# Side-chain replacements in a minibinder against a halobacterial plasmid stabilization protein

A tryptophan, the largest of the amino acids, sits on a strand of the target, a plasmid stabilization system protein from Halobacteria. The site around it mixes hydrophobic side chains with many acidic ones.

Target sequence: MPSSDDWTWAFTSQAADQFENLDAHVQDRIVSKLDEVVGSEWRDPDDFLEPLTGGPFSKLRVGQYRLACVLDRESSVLEVHRIEHRSGAYTADD

Starting minibinder, 66 residues: SGKFRESFKNLLKVYRGYRPEIREPVEELMELVEGISDETAKEVLKAVNRMSAEELREFIRELRRR

The two are predicted to dock like this:
């Protein structure tokens, strides 16, 4: 199914602060992954995301980091809310 | 929308540090933020991700003509 929307990505204030504190190579990987998610002609951004239980957030994995994201379909924006190092939270309680 | 505008400003702030070679044109774009449509703001986000400083200066000249 081709993507029918022109998606972009953006940061909340919290995610922007977290991003600014990362090493440059981690920043590069995150930007590259976000560009892949929003630029995929044949995949919906949902296809890259794992919904987290009980809330509006989904998880996007980038190496040893995970990004907590929300898809705003009204504006076609993938909002990054948090950037966290993997610390065993893949099955987040819930 | 106000939520999109906040996220747009945050991304410009991020790119000012993430790509220091384009700091000057990014700062100019931050001054224009109130005067552009949401559609134009999406163009700006794509531009700051891809363009050199020289290309962004030309892009800004074109924006100012609109």
């Amino acid at each position: 199914m081709p993507s029918s929307d022109d998606w972009t990505w953006a940061f909340t204030s919290q995610a922007a602060d977290q991003f600014e504190n990362l090493d440059a190579h981690v920043q590069d990987r995150i930007v590259s992954k976000l560009d892949e998610v929003v630029g995929s002609e044949w995949r919906d951004p949902d296809d890259f995301l794992e919904p987290l239980t009980g809330g509006p957030f989904s998880k996007l994995r980038v190496g040893q980091y995970r990004l907590a994201c929300v898809l705003d379909r009204e504006s076609s924006v993938l909002e990054v809310h948090r950037i966290e190092h993997r610390s065993g939270a893949y099955t987040a309680d819930d | 929308s106000g939520k999109f505008r906040e996220s747009f400003k945050n991304l410009l702030k991020v790119y000012r540090g993430y790509r220091p070679e384009i700091r000057e044109p990014v700062e100019e774009l931050m001054e224009l933020v109130e005067g552009i449509s949401d559609e134009t703001a999406k163009e700006v986000l794509k531009a700051v991700n891809r363009m050199s400083a020289e290309e962004l200066r030309e892009f800004i000249r074109e924006l100012r003509r609109r």

All structures and effects on binding here are computed, and none has been measured. Each mutant is made from, and compared with, the best design so far, called the parent.

## Mutant 1: N10H

N10 lies in the binder's first helix, with unknown contacts because the starting design cannot be placed reliably on the target. Is N10H predicted to strengthen binding?

Result: No, predicted binding gets weaker. The histidine mutant has no reliable placement either, so contacts cannot explain the decline.

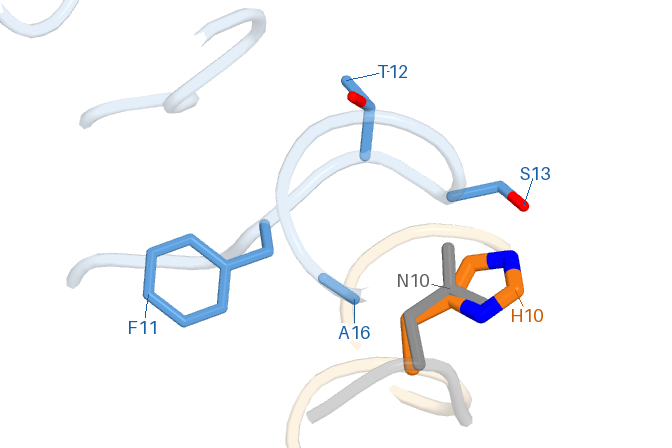
N10H near target F11, T12, S13 and A16, with the old side chain gray, the new one orange and target residues blue. Here and below, any dashes link polar atoms that lie close in one sampled model; the text counts only contacts that most of the models share.

## Mutant 2: L11Q+D38E

The binder's L11, in the first helix, becomes polar, and D38, in the third, grows by one carbon. Neither has known partners in this parent. What is the modeled binding outcome of L11Q+D38E?

Result: No meaningful shift. The binding arrangement remains uncertain, and neither replacement is kept.

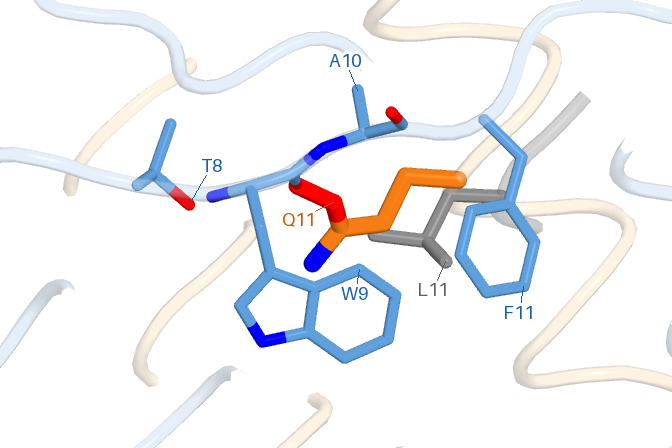
L11Q beside target T8, W9, A10 and F11.

## Mutant 3: K13R

K13 is a positively charged residue of the binder's first helix, also without assignable contacts. If the binder carried K13R, would its predicted binding get stronger?

Result: Yes, it would get much stronger. The complex is now modeled with confidence, and R13 forms salt bridges with target D17 and E20. Lysine has the same charge, so the likely advantage is arginine's longer reach and broad guanidinium group, which can span two acids a helical turn apart. This mutant becomes the parent.

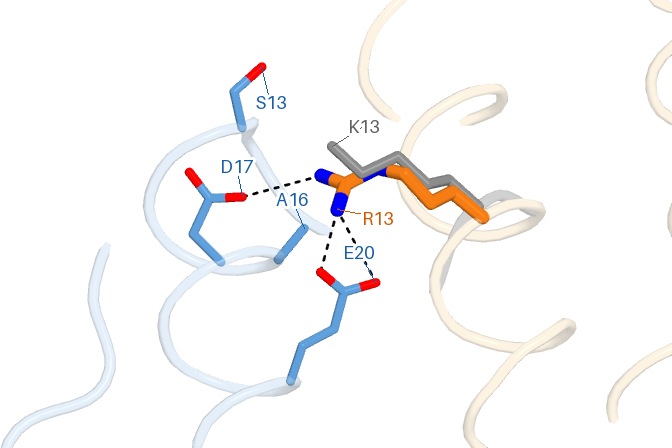
K13R with target S13, A16, D17 and E20.

## Mutant 4: K46G

K46, in the binder's third helix, makes a salt bridge with D6 in a target loop. Would the K46G mutant be expected to bind more weakly than the parent, or more strongly?

Result: More weakly, most likely. Glycine makes no lasting contact with the target. Removing the side chain may cost some adhesion, and glycine's flexibility may also loosen the helix.

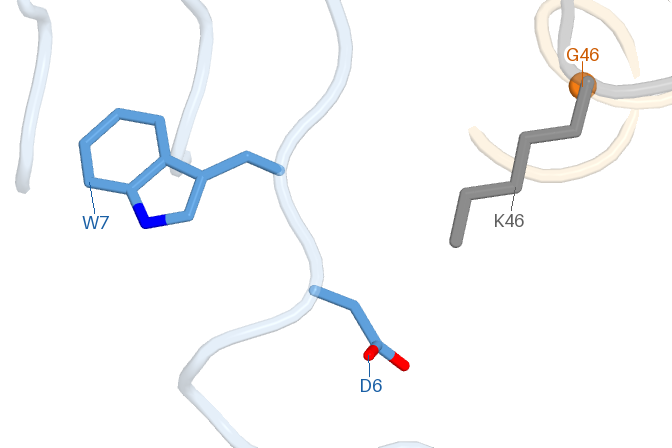
K46G beside target D6 and W7.

## Mutant 5: Y18F

Y18, in the binder's first helix, rests against target F19, Q27, D28 and V31 and hydrogen-bonds to D28. Does Y18F confer improved recognition of the target in the model?

Result: No, predicted recognition worsens sharply, and the binder loses its well-defined placement. Only the hydroxyl is removed, which suggests that its bond to target D28 helps anchor the interface.

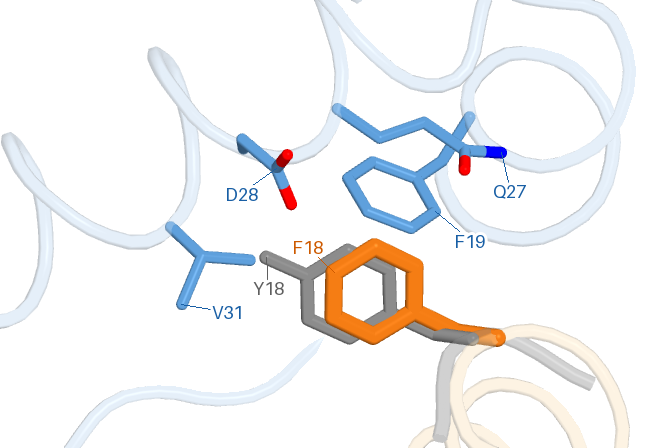
Y18F among target F19, Q27, D28 and V31.

## Mutant 6: E6M

E6, in the binder's first helix, only grazes target S13. Should E6M be considered a predicted downgrade from the parent?

Result: Yes, a downgrade. Methionine merely brushes target F11 and S13. Binder N10 gains packing against target F11 and T12, and K46 against D6, but binder V14 loses target E20 and binder N49 loses a hydrogen bond to D35. These mixed changes offer no clear cause.

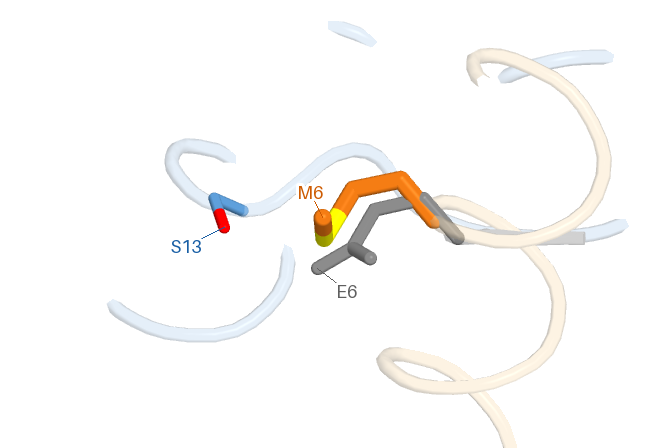
E6M next to target S13.

## Mutant 7: S7N

S7, in the binder's first helix, hydrogen-bonds to target E79 and to the backbone of target F11. Does S7N strengthen modeled binding?

Result: No, it stays about the same. Asparagine gives up both bonds but lies against target F11, while binder N10 gains contact with target S13. The added packing may offset the lost bonds. The parent is unchanged.

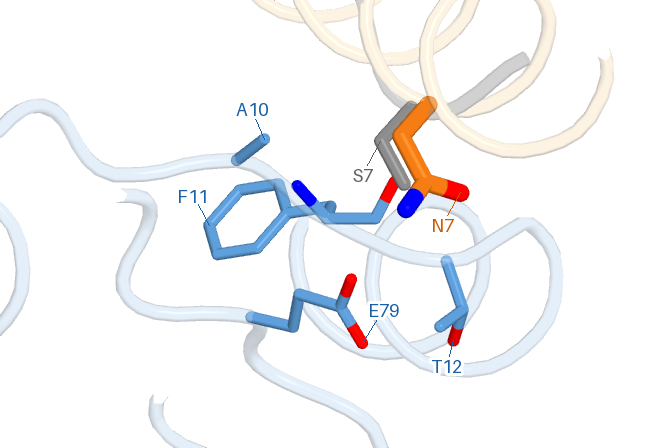
S7N with target A10, F11, T12 and E79.

## Mutant 8: V26P

V26 belongs to the binder's second helix and has no consistent contact with the target. What is the predicted binding outcome of V26P?

Result: A large reduction, with no dependable bound arrangement. Proline lacks the backbone NH needed for helical hydrogen bonding, so it probably disturbs the fold that supports the binding face.

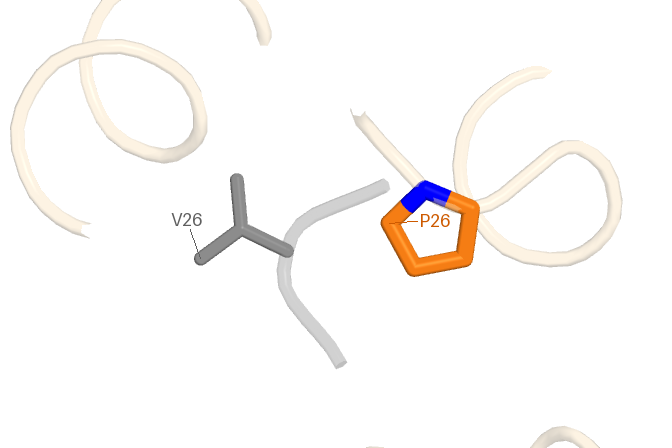
V26P laid onto the parent's pose, with no target residue close enough to be drawn.

## Mutant 9: Y18R

The binder's Y18 contacts target F19, Q27 and V31 and hydrogen-bonds to the acidic D28. If the binder carried the positively charged Y18R, would its computed binding get stronger?

Result: No, it would weaken greatly instead. The mutant cannot be positioned with confidence. A complementary charge seems a poor substitute for a rigid ring bearing a hydroxyl.

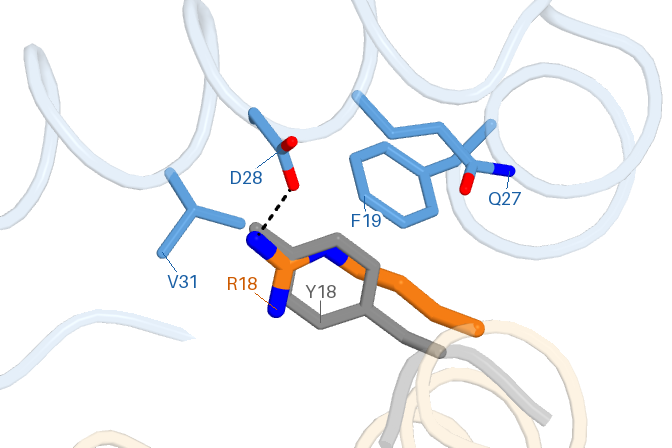
Y18R near target F19, Q27, D28 and V31.

## Mutant 10: E6H+R13N

In the binder's first helix, E6 lightly touches target S13, and R13 pairs with target D17 and E20. Would E6H+R13N be expected to bind more weakly than the parent, or more strongly?

Result: Much more weakly, most likely, and the placement becomes uncertain. Short, neutral asparagine cannot form the two salt bridges. That is a plausible cause, although the effect of E6H cannot be separated from it.

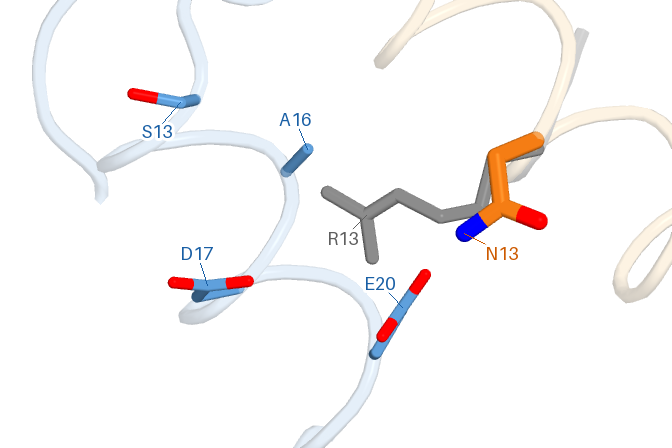
R13N with target S13, A16, D17 and E20.

## Mutant 11: R13I+K42L

Binder R13 bridges target D17 and E20. In the binder's third helix, K42 lies against target T8 and hydrogen-bonds to the backbones of target D6 and S75. Does R13I+K42L confer improved recognition in the model?

Result: No, predicted recognition worsens. I13 scarcely reaches target E20, and L42 rests on target S75 without hydrogen bonding. Some packing shifts elsewhere, and binder K46 loses its salt bridge to D6. Both replacements remove positive charge facing an acidic surface, so either may contribute.

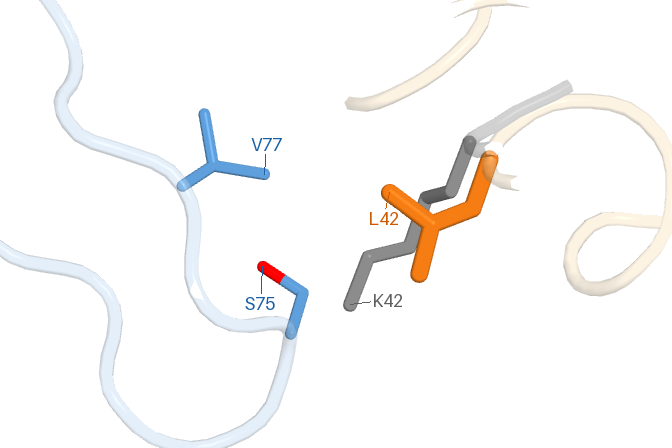
K42L near target S75 and V77, with the parent laid onto the mutant's pose.

## Mutant 12: F4L+F8L

Two phenylalanines in the binder's first helix become leucines. F4 touches target V77, while F8 has no regular partner on the target. Should F4L+F8L be considered a predicted downgrade?

Result: No, an upgrade, and both replacements are carried forward. L4 settles against target S75, binder K3 gains a salt bridge with D72, and binder K42 meets V77. Binder N10 trades its hydrogen bond to target S13 for packing, and binder N49 loses its bond to D35. Smaller side chains may let the helix seat better, but neither replacement can be credited alone.

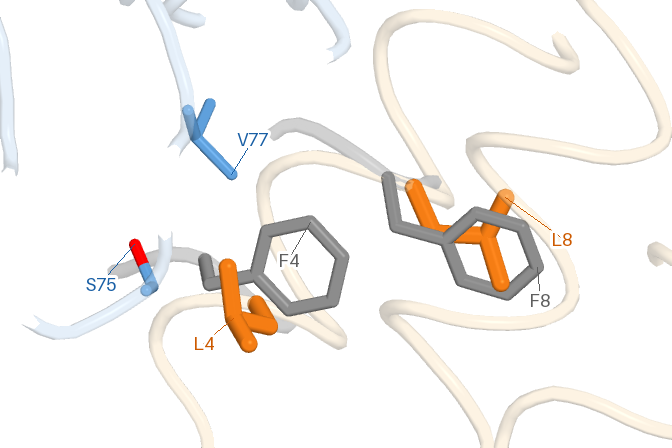
F4L+F8L with target S75 and V77.

## Mutant 13: K46E

In this parent, binder K46 forms a salt bridge with target D6, touches D6 and T8, and hydrogen-bonds to the backbone of D5. Does the charge reversal K46E strengthen predicted binding?

Result: No, it stays about the same, and lysine is retained. Glutamate keeps only the contact with target T8, so the salt bridge appears dispensable. The decline with K46G, though in a different parent, may therefore reflect glycine's flexibility more than lost charge.

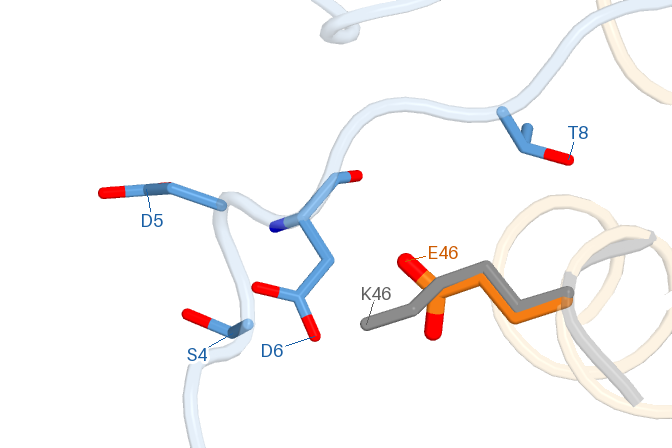
K46E beside target S4, D5, D6 and T8.

## Mutant 14: Y18R

With F4L+F8L in place, binder Y18 still lies against target F19, Q27, D28 and V31, hydrogen-bonded to D28. Would Y18R be expected to bind more weakly than this parent, or more strongly?

Result: Far more weakly, most likely. Arginine forms a salt bridge with target D28 and both touches and hydrogen-bonds to Q27, but misses F19 and V31. Binder K42 also shifts its packing from target T8 and V77 to S75. The new polar bonds apparently cannot make up for the ring's fit.

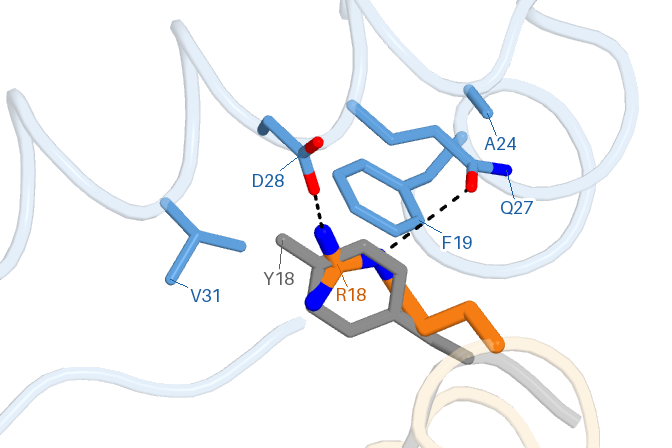
Y18R among target F19, A24, Q27, D28 and V31.

## Mutant 15: S7L

The binder's small, polar S7 hydrogen-bonds to target E79 in this parent. Does S7L confer improved recognition in the model?

Result: Yes, predicted recognition improves, and this mutant becomes the parent. Leucine lies across A10, T12 and E79 on the target's strands. Its larger nonpolar surface and preference for helices probably outweigh the lost bond. Asparagine offers neither advantage, consistent with the neutral outcome of S7N.

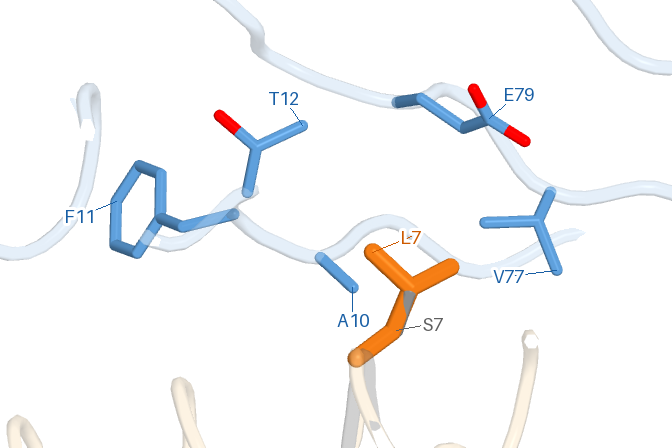
S7L with target A10, F11, T12, V77 and E79.

## Mutant 16: L11Q

L11, in the binder's first helix, nestles against the target's aromatic W9 and F11. Should L11Q be considered a predicted downgrade?

Result: No, essentially a lateral move, and leucine stays. Glutamine touches target W9 and A10 and hydrogen-bonds to the backbone of F11. Binder L45 gains packing against A10, while binder N49 loses its packing against W9. The backbone bond may compensate for reduced hydrophobic contact.

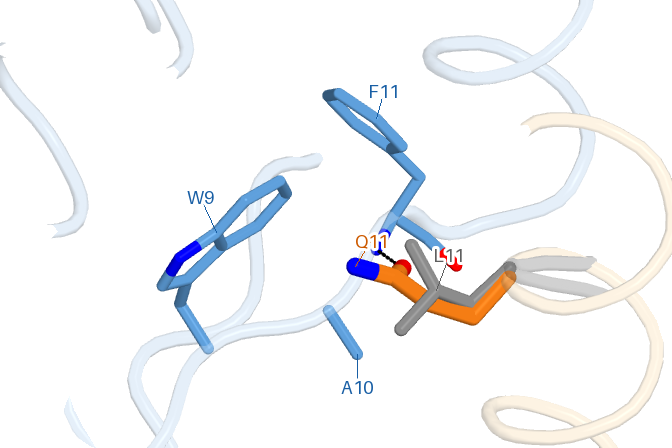
L11Q beside target W9, A10 and F11.

## Mutant 17: L45Y

L45, in the binder's third helix, makes only glancing contact with target T8, W9 and A10. Does L45Y strengthen modeled binding?

Result: No, it gets much weaker. Tyrosine presses against target T8 and A10, but binder L11 loses target F11, and binder K42 loses both its salt bridge with D6 and its contact with T8. The bulky ring probably crowds its neighbors away from their partners.

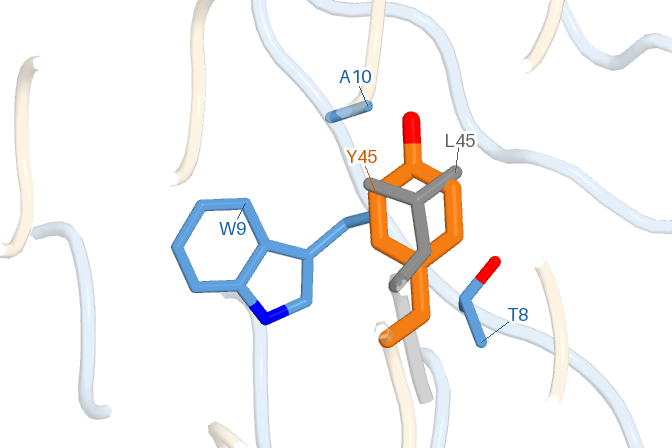
L45Y near target T8, W9 and A10.

## Mutant 18: Y18R

In the parent carrying S7L, binder Y18 keeps its hydrogen bond to target D28 and its contacts with F19, Q27, D28 and V31. What is the predicted binding outcome of Y18R here?

Result: A reduction. Arginine reaches target F19 and forms a salt bridge with D28, but leaves Q27 and V31. Binder K42 and K46 both lose their salt bridges to target D6. The penalty is milder than in earlier parents, perhaps because L7 helps hold the helix in place, yet arginine again seems to cover the patch incompletely.

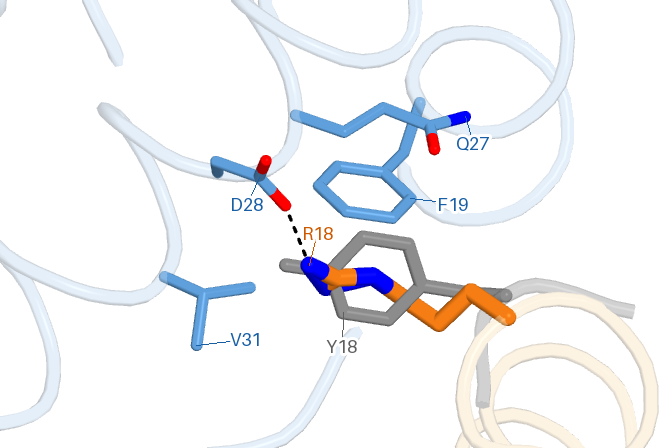
Y18R with target F19, Q27, D28 and V31.

## The best design

The top-ranked design is mutant 15, carrying F4L+S7L+F8L+K13R. It is predicted to bind far better than the start, with a confidently modeled interface.

Final sequence: SGKLRELLKNLLRVYRGYRPEIREPVEELMELVEGISDETAKEVLKAVNRMSAEELREFIRELRRR

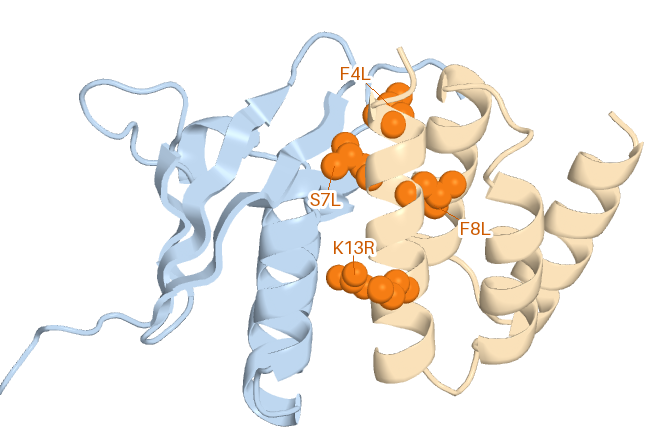
The whole final complex, with the target pale blue, the binder pale orange and the side chains that differ from the start as orange spheres.

## What this target wants from a binder

The predictions favor two anchors on the binder's first helix. Arginine at position 13 spans target D17 and E20. Tyrosine at position 18 covers target F19, Q27 and V31 while bonding to D28, and appears to need both its ring and its hydroxyl.

Along the target's strands, leucine is favored at binder position 7, and leucines at 4 and 8 are favored as a pair. Position 11 accepts leucine or glutamine against target W9. Binder K3, N10, V14 and Y15 complete this face in the model, although the only replacement among them is the unfavorable N10H.

On the binder's third helix, K42 and K46 meet target D6, N49 bonds to target T8 and W9, and R50 bonds to the backbone of target W7. The positive charge at position 46 appears optional.

The predictions disfavor methionine at binder position 6, a bulky tyrosine at 45, and helix-disrupting residues such as proline at 26 or glycine at 46. Even on this acidic target, positive charge seems to help only where the side chain's shape also fits.